Q: A glutamate sits on a strand among largely hydrophobic neighbours in this site on a Bacillota antibiotic biosynthesis monooxygenase. How does a nanobody meet it?

The target sequence is: MIKVVAKAKLKPGIAVEDYLVQARELVAETRKEEGCITYALHQDINDPSVVTMLEEWVDEEALNRHGQAEHVKRIVPGLKELRESSEINIYKEVE

The starting nanobody is: EVQLVESGGGLVQPGGSLRLSCAASGFTFSDYSMSWVRQAPGKGLEWIGRISSSGSANYNPSLESLVTISRDNSKNTLYLQMNSLRAEDTATYYCARGGFYYPDFDVIAGIDVWGQGTTVTVSS

Backbone model:
Amino acid sequence: MIKVVAKAKLKPGIAVEDYLVQARELVAETRKEEGCITYALHQDINDPSVVTMLEEWVDEEALNRHGQAEHVKRIVPGLKELRESSEINIYKEVE
Amino acid sequence: EVQLVESGGGLVQPGGSLRLSCAASGFTFSDYSMSWVRQAPGKGLEWIGRISSSGSANYNPSLESLVTISRDNSKNTLYLQMNSLRAEDTATYYCARGGFYYPDFDVIAGIDVWGQGTTVTVSS
Repeated sequence: MIKVVAKAKLKPGIAVEDYLVQARELVAETRKEEGCITYALHQDINDPSVVTMLEEWVDEEALNRHGQAEHVKRIVPGLKELRESSEINIYKEVE
Repeated sequence: EVQLVESGGGLVQPGGSLRLSCAASGFTFSDYSMSWVRQAPGKGLEWIGRISSSGSANYNPSLESLVTISRDNSKNTLYLQMNSLRAEDTATYYCARGGFYYPDFDVIAGIDVWGQGTTVTVSS
């Protein structure tokens, strides 16, 4: 099982709703993918311009297929244009 | 010891083609997906593509028309065919065990063994 914490800080002056509208479509389509356990967009309680996707995937192959998905190729470029910075961490459970 | 050793790099003229090889040893090659990654001078890592243990490949969309990844499990060898090379294709090319690309954040993840790299220079 793979967990992903994908944090983004939006550019100054961006209406956060412009980002959220596109991101909600990404969430809806991604949740339909085989091997997607959790895919949920979150906003920082203290900073509305910080948004984070919290994800769980059954394995690396599921995450690889996600990266090739039509909805990712279509939606993600518009999201990237609105971000000032980003940080992603990808985890496997330690036993 | 698990090892990946790239070969086939060198100087190529613009418009030319080149085939890189990666010799794998110390593990059951046929059980693993494999990746090619490159790094241009002064730049970050760029994922080229991945090939599954069964031979199904997927590529960085920006490179898909220029590259082909293949493997020969009987020879424990991974290949990268590059065509129509340009100056911007000058880089060190790495063979890697595992690996996938997360395009949302431009992250290469899941690589547990890297080769030493082979240098390709495209120069007129």

A: That residue, target Glu55, hydrogen-bonds to Tyr102 in the binder's CDR3 loop. Binder Phe100 and Phe105 cover hydrophobic surface, while binder Arg50, Asp104 and Asp106 form salt bridges. Numbering runs sequentially along each chain. Every structure and binding outcome here is computed rather than measured.

Q: Would a variant with Arg50→Leu, Tyr101→Asn and Tyr102→Glu be preferred over the starting sequence?

A: No, the start is predicted to bind far better. The variant has no reliable pose. Leucine cannot keep Arg50's salt bridge to target Glu61, and glutamate replacing Tyr102 may repel target Glu55. Binder Tyr101 only grazes the target to begin with.

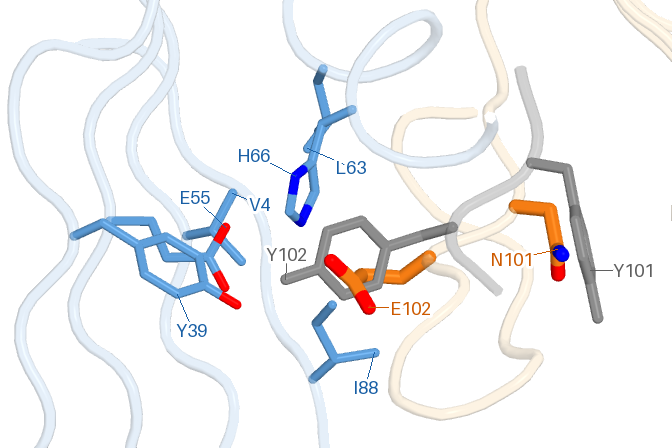
Tyr102→Glu and Tyr101→Asn are shown with old side chains gray, new ones orange, and target residues including Glu55, Leu63 and Ile88 blue. Dashes in these pictures mark polar contacts in a single prediction; the text follows the consensus of the predictions, so the two can differ.

Q: Are Arg50→Gly, Tyr102→Ser and Phe105→Arg predicted to strengthen or weaken binding?

A: They are predicted to weaken it greatly, and no dependable pose emerges. Binder Phe105 originally lies against target Ala6, Arg83 and Ile88, so arginine would plausibly put charge on hydrophobic surface beside another arginine. Glycine and serine also shorten side chains that reach target glutamates.

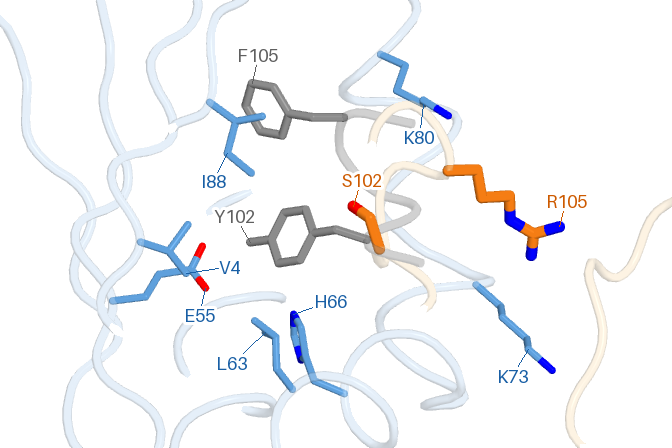
Phe105→Arg and Tyr102→Ser are overlaid on the earlier pose with target Glu55, Lys80 and Ile88.

Q: What are Arg50→Tyr, Tyr101→Leu and Pro103→Leu likely to do to binding?

A: They are expected to diminish it. Binder Pro103 rests on target Gly67, with a backbone hydrogen bond to target Lys80. Losing proline's rigidity may loosen the loop, though the variant's placement is too uncertain to tell.

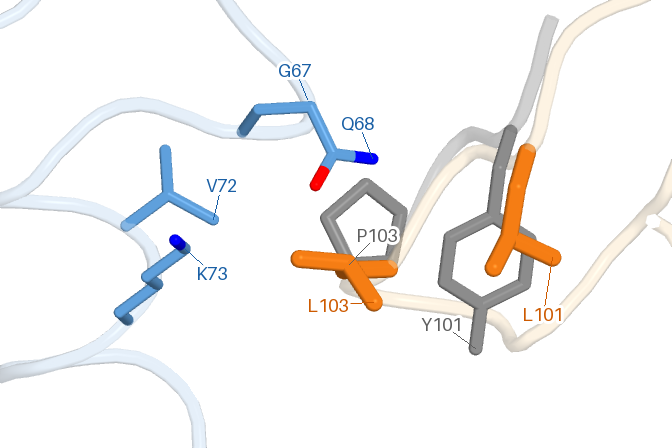
Pro103→Leu and Tyr101→Leu appear with target Gly67, Gln68 and Val72.

Q: How do Asn58→Tyr, Asp104→Glu and Phe105→Met affect affinity?

A: Predicted affinity decreases, with no trustworthy pose. In the starting design, binder Asn58 hydrogen-bonds to target Asn64, and binder Asp104 pairs with target Arg83. Glutamate keeps the charge and methionine stays hydrophobic, so shape may matter, although the bulky new tyrosine could equally be responsible.

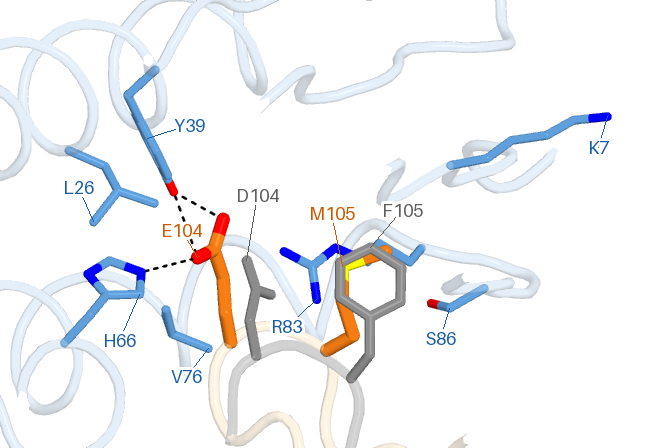
Phe105→Met and Asp104→Glu appear with target Val76, Arg83 and Ser86.

Q: Is this binder improved by Phe100→Tyr and Tyr102→Val?

A: It appears so in the predictions, and this variant becomes the parent sequence for further swaps. Binder Tyr100 still covers target Glu60, Leu63 and Ile90, while Val102 keeps target Ile88 but gives up the Glu55 hydrogen bond.

The pose shifts: binder Trp47 meets target Asn64, binder Asn58 moves its hydrogen bond to target Glu60, and binder Arg50 leaves target Glu61. This reseating may explain the gain, but neither swap can be credited alone.

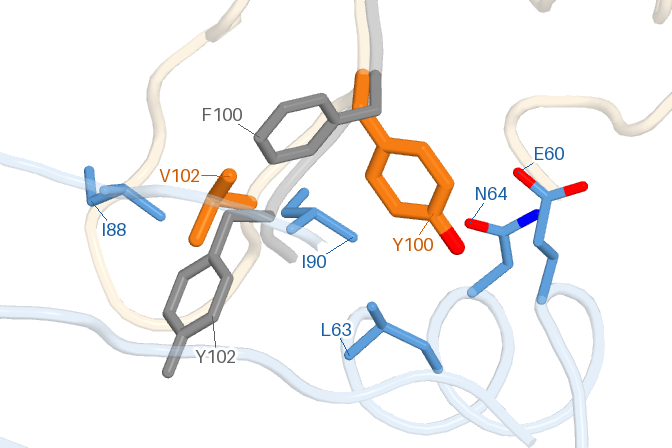
Phe100→Tyr and Tyr102→Val appear with target Glu60, Leu63 and Ile88, the old binder overlaid on the new pose.

Q: Would Asn58→Thr, Tyr100→Phe and Phe105→Tyr compromise the binder's hold?

A: Unlikely; the modelled hold tightens, and these swaps carry forward. Binder Tyr105 keeps a ring against target Ala6, Arg83 and Ile88 and adds a hydrogen bond to the Ala6 backbone, a plausible contribution. Binder Thr58 and Phe100 preserve their predecessors' contacts. Elsewhere, binder Pro103 gains target Leu63, and binder Ala109 gains target Ile88.

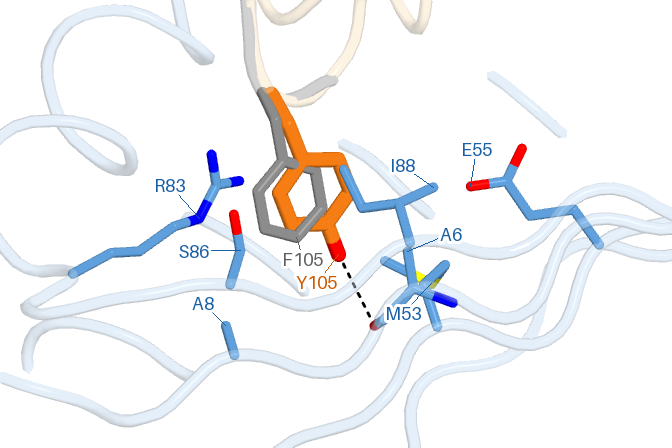
Phe105→Tyr appears with target Ala6, Arg83 and Ile88.

Q: Would a variant with Arg50→Tyr and Tyr59→Pro be preferred over the parent sequence?

A: No, the parent sequence is predicted to bind far better. Its Arg50 now forms a salt bridge with target Glu60, which tyrosine cannot replace. Binder Tyr59 only brushes target Asn64, but proline could distort the CDR2 backbone. Without a credible pose, both explanations remain inferences.

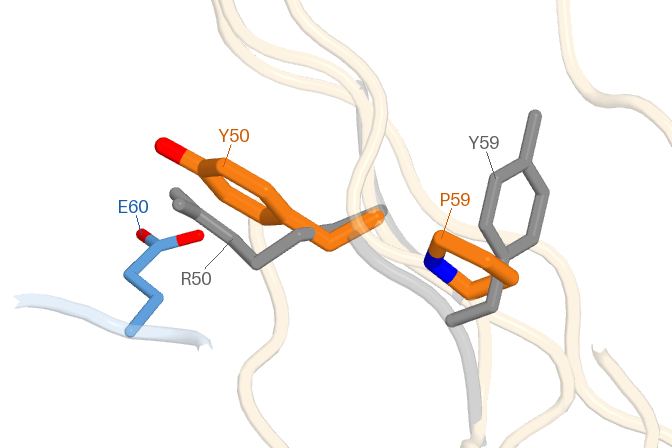
Arg50→Tyr and Tyr59→Pro are overlaid on the earlier pose with target Glu60.

Q: Should Pro103→Trp and Tyr105→Val strengthen or weaken binding?

A: They are predicted to weaken it sharply, leaving the pose unresolved. Tryptophan may be too large where binder Pro103 fits against target Leu63 and Gly67. Valine lacks both the ring and the hydroxyl with which binder Tyr105 reaches target Ala6.

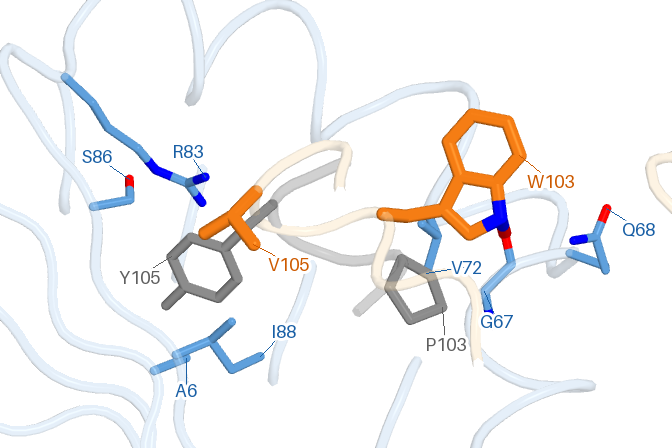
Tyr105→Val and Pro103→Trp appear with target Ala6, Gly67 and Ile88.

Q: What are Thr58→Val, Tyr105→Trp and Val107→Tyr likely to do?

A: They are expected to diminish binding greatly. Binder Val58 loses the hydrogen bond to target Glu60. Trp105 trades the bond to target Ala6 for one to target Glu55 and reaches target Ala8 and Met53, while Tyr107 leans on target Ile88.

However, binder Asp104 loses its packing against target Tyr39 and its backbone bond to target Arg83. The larger rings may win their contacts by displacing the surrounding loop.

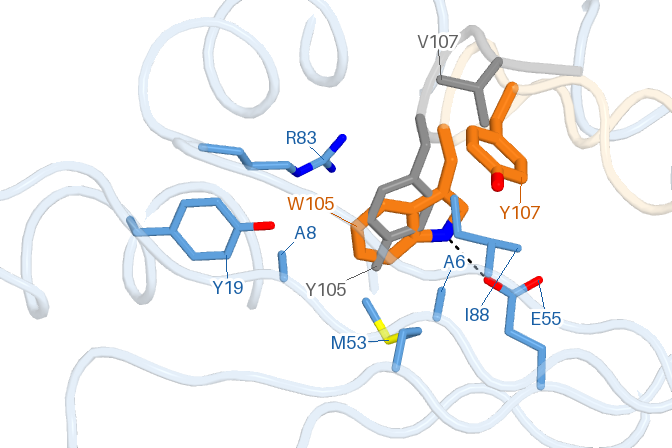
Tyr105→Trp and Val107→Tyr appear with target Met53, Glu55 and Ile88.

Q: Evaluate the effect of Arg50→Lys, Phe100→Val and Pro103→Leu on affinity.

A: Computed affinity falls steeply, and the binder cannot be placed reliably. Valine probably cannot span target Glu60, Leu63 and Ile90 as binder Phe100 does. Lysine keeps the charge but may miss the salt bridge to target Glu60, and the loop again loses its proline.

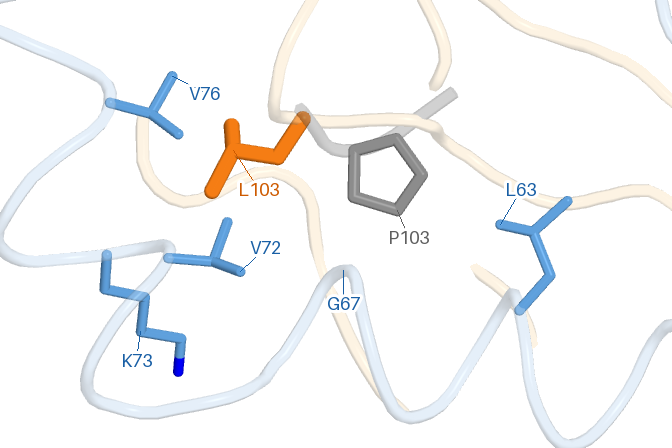
Pro103→Leu appears with target Leu63, Gly67 and Val72.

Q: Is the binder improved by Arg50→Tyr, Asp104→Leu and Asp106→Arg?

A: It appears not; predicted binding is far worse, with no convincing pose. In the parent sequence, Asp104 hydrogen-bonds to target Tyr39 and His66, and Asp106 pairs with target Lys80. Leucine's side chain cannot make those bonds, arginine may repel the lysine, and tyrosine forfeits the salt bridge to target Glu60.

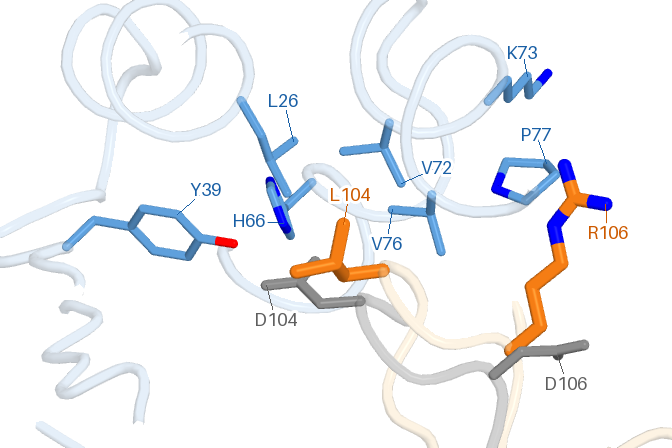
Asp104→Leu and Asp106→Arg are overlaid on the earlier pose with target Tyr39, His66 and Val76.

Q: Would Thr58→Asn, Tyr105→Phe and Ile108→Pro compromise the hold?

A: Yes, the predicted hold weakens severely, and the pose is uncertain. Phenylalanine removes the hydroxyl bonded to target Ala6, yet binder Asn58 and Phe105 both occur in earlier designs with defined poses. That casts suspicion on proline: binder Ile108 has no lasting target contact, but its backbone may help shape CDR3.

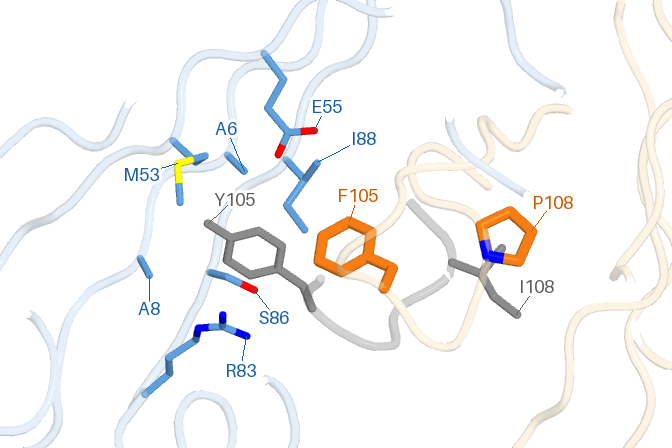
Tyr105→Phe and Ile108→Pro are overlaid on the earlier pose with target Ala6, Arg83 and Ile88.

Q: Would a variant with Phe100→Ser, Pro103→Thr and Tyr105→Val be preferred for engaging the target?

A: No, the parent sequence is expected to bind far better. No clear pose emerges, but the swaps remove the rings covering target Leu63, Ile90, Ala6 and Ile88, along with the proline's constraint. Small replacements probably leave that surface poorly covered.

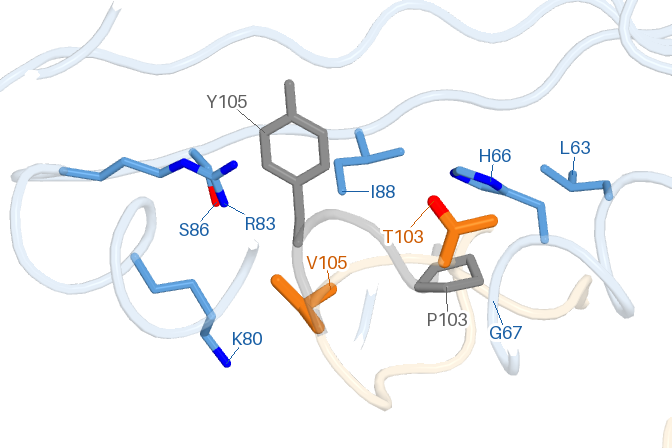
Tyr105→Val and Pro103→Thr appear with target Leu63, Gly67 and Arg83.

Q: Are Val102→Phe, Asp104→Val and Tyr105→Glu predicted to strengthen or weaken binding?

A: They are predicted to weaken it, and the pose shifts. Binder Phe102 adds contact with target Leu63, but Val104 leaves target Tyr39 and His66 for the surface around target Val76. Binder Glu105 abandons target Ala6 and Ile88 and pairs with target Arg83. The new salt bridge apparently does not repay the lost ring packing and hydrogen bonds.

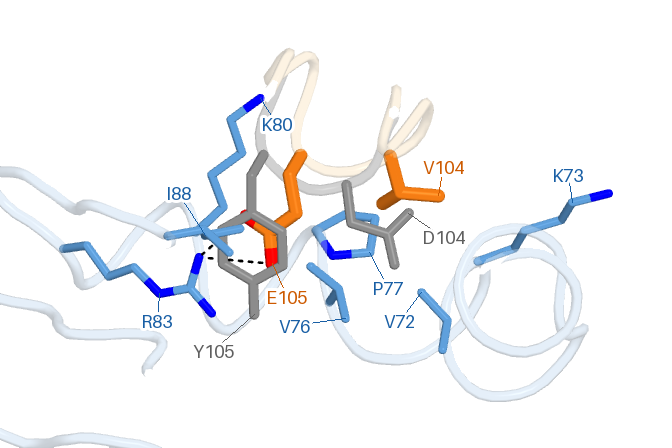
Asp104→Val and Tyr105→Glu appear with target Val76, Lys80 and Arg83, the old binder overlaid on the new pose.

Q: What are Tyr59→Phe and Val102→His likely to do to binding?

A: They are expected to enhance it, and both join the parent sequence. Where binder Val102 touches target Ile88 and Ile90, His102 lies against target Leu63 and Ile88 and hydrogen-bonds to target Glu55. A compact polar ring seems suited to an acid in hydrophobic surroundings.

Binder Phe59 also gains a backbone hydrogen bond to target Asn64, so either swap may contribute. The gain comes despite binder Tyr105 losing its bond to target Ala6.

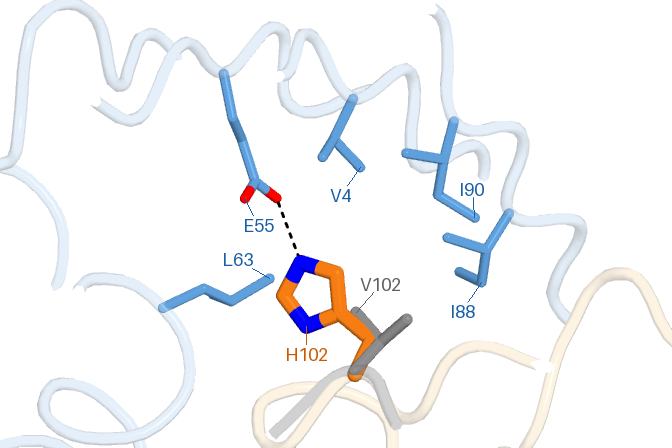
Val102→His appears with target Glu55, Leu63 and Ile88.

Q: How do Thr58→Lys and Asp104→Phe affect affinity?

A: Predicted affinity drops greatly, with no settled pose. Phenylalanine removes a negative charge close to target Glu55, but also binder Asp104's hydrogen bonds to target Tyr39 and His66, which may matter more. A long lysine could also crowd target Asn64, where binder Thr58 rests.

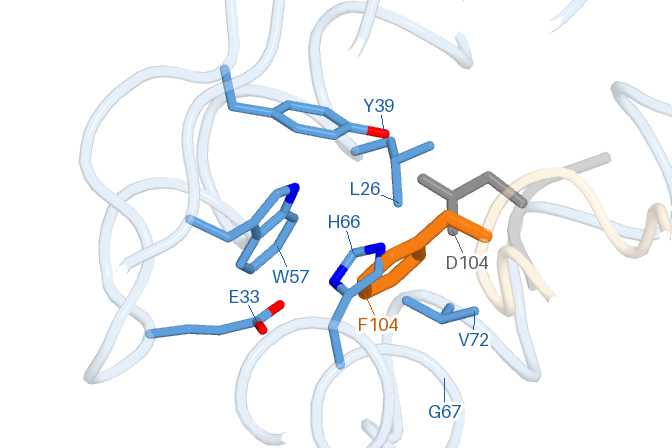
Asp104→Phe is overlaid on the earlier pose with target Tyr39, Trp57 and His66.

Q: Is the binder improved by Phe100→Trp, Asp106→Ser and Val107→Tyr?

A: It appears not; modelled binding worsens. Binder Trp100 keeps target Ile2, Glu60 and Ile90 but loses Leu63, and Ser106 reduces the salt bridge with target Lys80 to a hydrogen bond. Binder Tyr107 extends from target Ile88 onto Ser86 and Glu87, apparently without offsetting those losses.

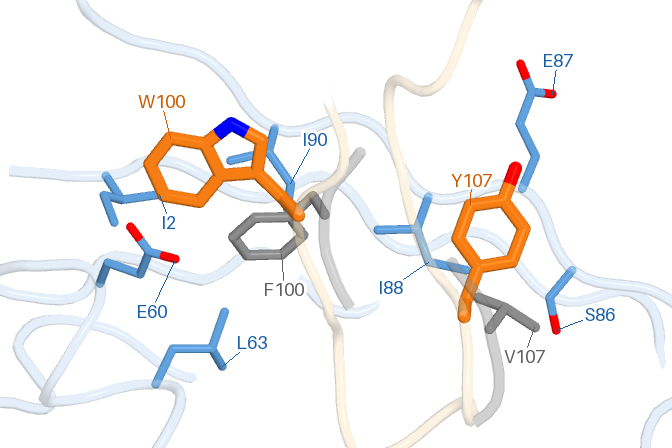
Phe100→Trp and Val107→Tyr appear with target Leu63, Ile88 and Ile90.

Q: Would Tyr105→Thr and Asp106→Arg compromise the hold?

A: Yes, the computed hold is far weaker, and the placement is unreliable. Threonine is probably too short to replace the ring against target Ala6, Arg83 and Ile88, while arginine puts a like charge where binder Asp106 pairs with target Lys80.

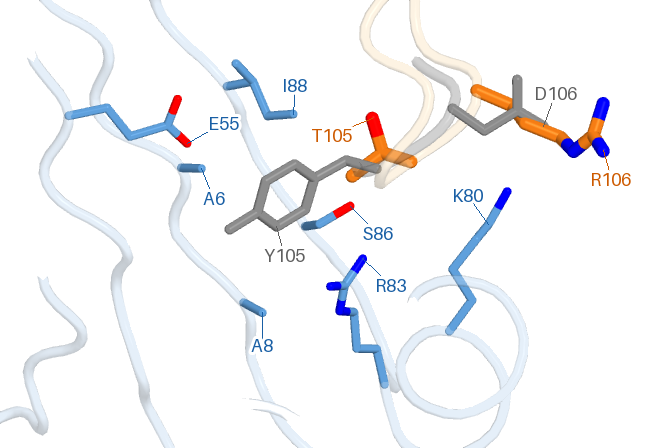
Tyr105→Thr and Asp106→Arg appear with target Ala6, Lys80 and Arg83.

Q: Which design comes out best overall?

A: It is the one carrying Asn58→Thr, Tyr59→Phe, Tyr102→His and Phe105→Tyr relative to the start. It is predicted to bind far better than the starting nanobody, with moderate confidence in its interface.

Its sequence is: EVQLVESGGGLVQPGGSLRLSCAASGFTFSDYSMSWVRQAPGKGLEWIGRISSSGSATFNPSLESLVTISRDNSKNTLYLQMNSLRAEDTATYYCARGGFYHPDYDVIAGIDVWGQGTTVTVSS

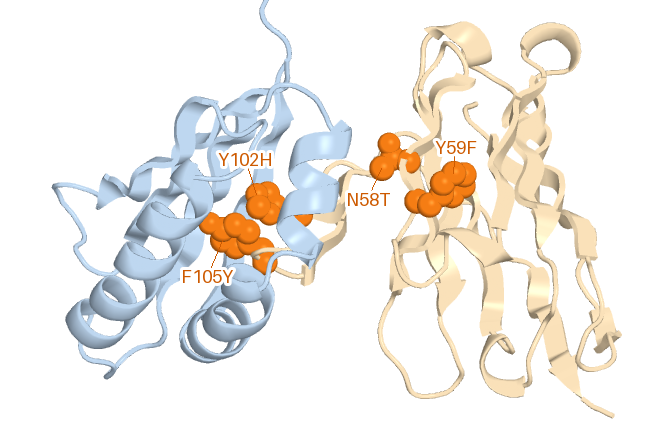
The whole final complex shows the target in pale blue, the binder in pale orange, and side chains that differ from the start as orange spheres.

Q: What does this target want from a binder?

A: Because the swaps come in groups, preferences at single positions are inferences. The predictions favor a CDR3 that covers the hydrophobic surface with medium-sized rings: binder Phe100 against target Leu63 and Ile90, and binder Tyr105 against target Ala6 and Ile88. Between them, they favor binder His102 bonding to target Glu55, though valine is also accommodated there, followed by Pro103.

Around that core, they favor binder Asp104 for target Tyr39 and His66, binder Asp106 for target Lys80, and binder Arg50 for target Glu60, with binder Thr58 and the Phe59 backbone meeting target Asn64. They disfavor variants that remove or reverse those charges, shrink the rings at binder positions 100 and 105 or enlarge them to tryptophan, replace Pro103, or introduce proline at binder positions 59 or 108.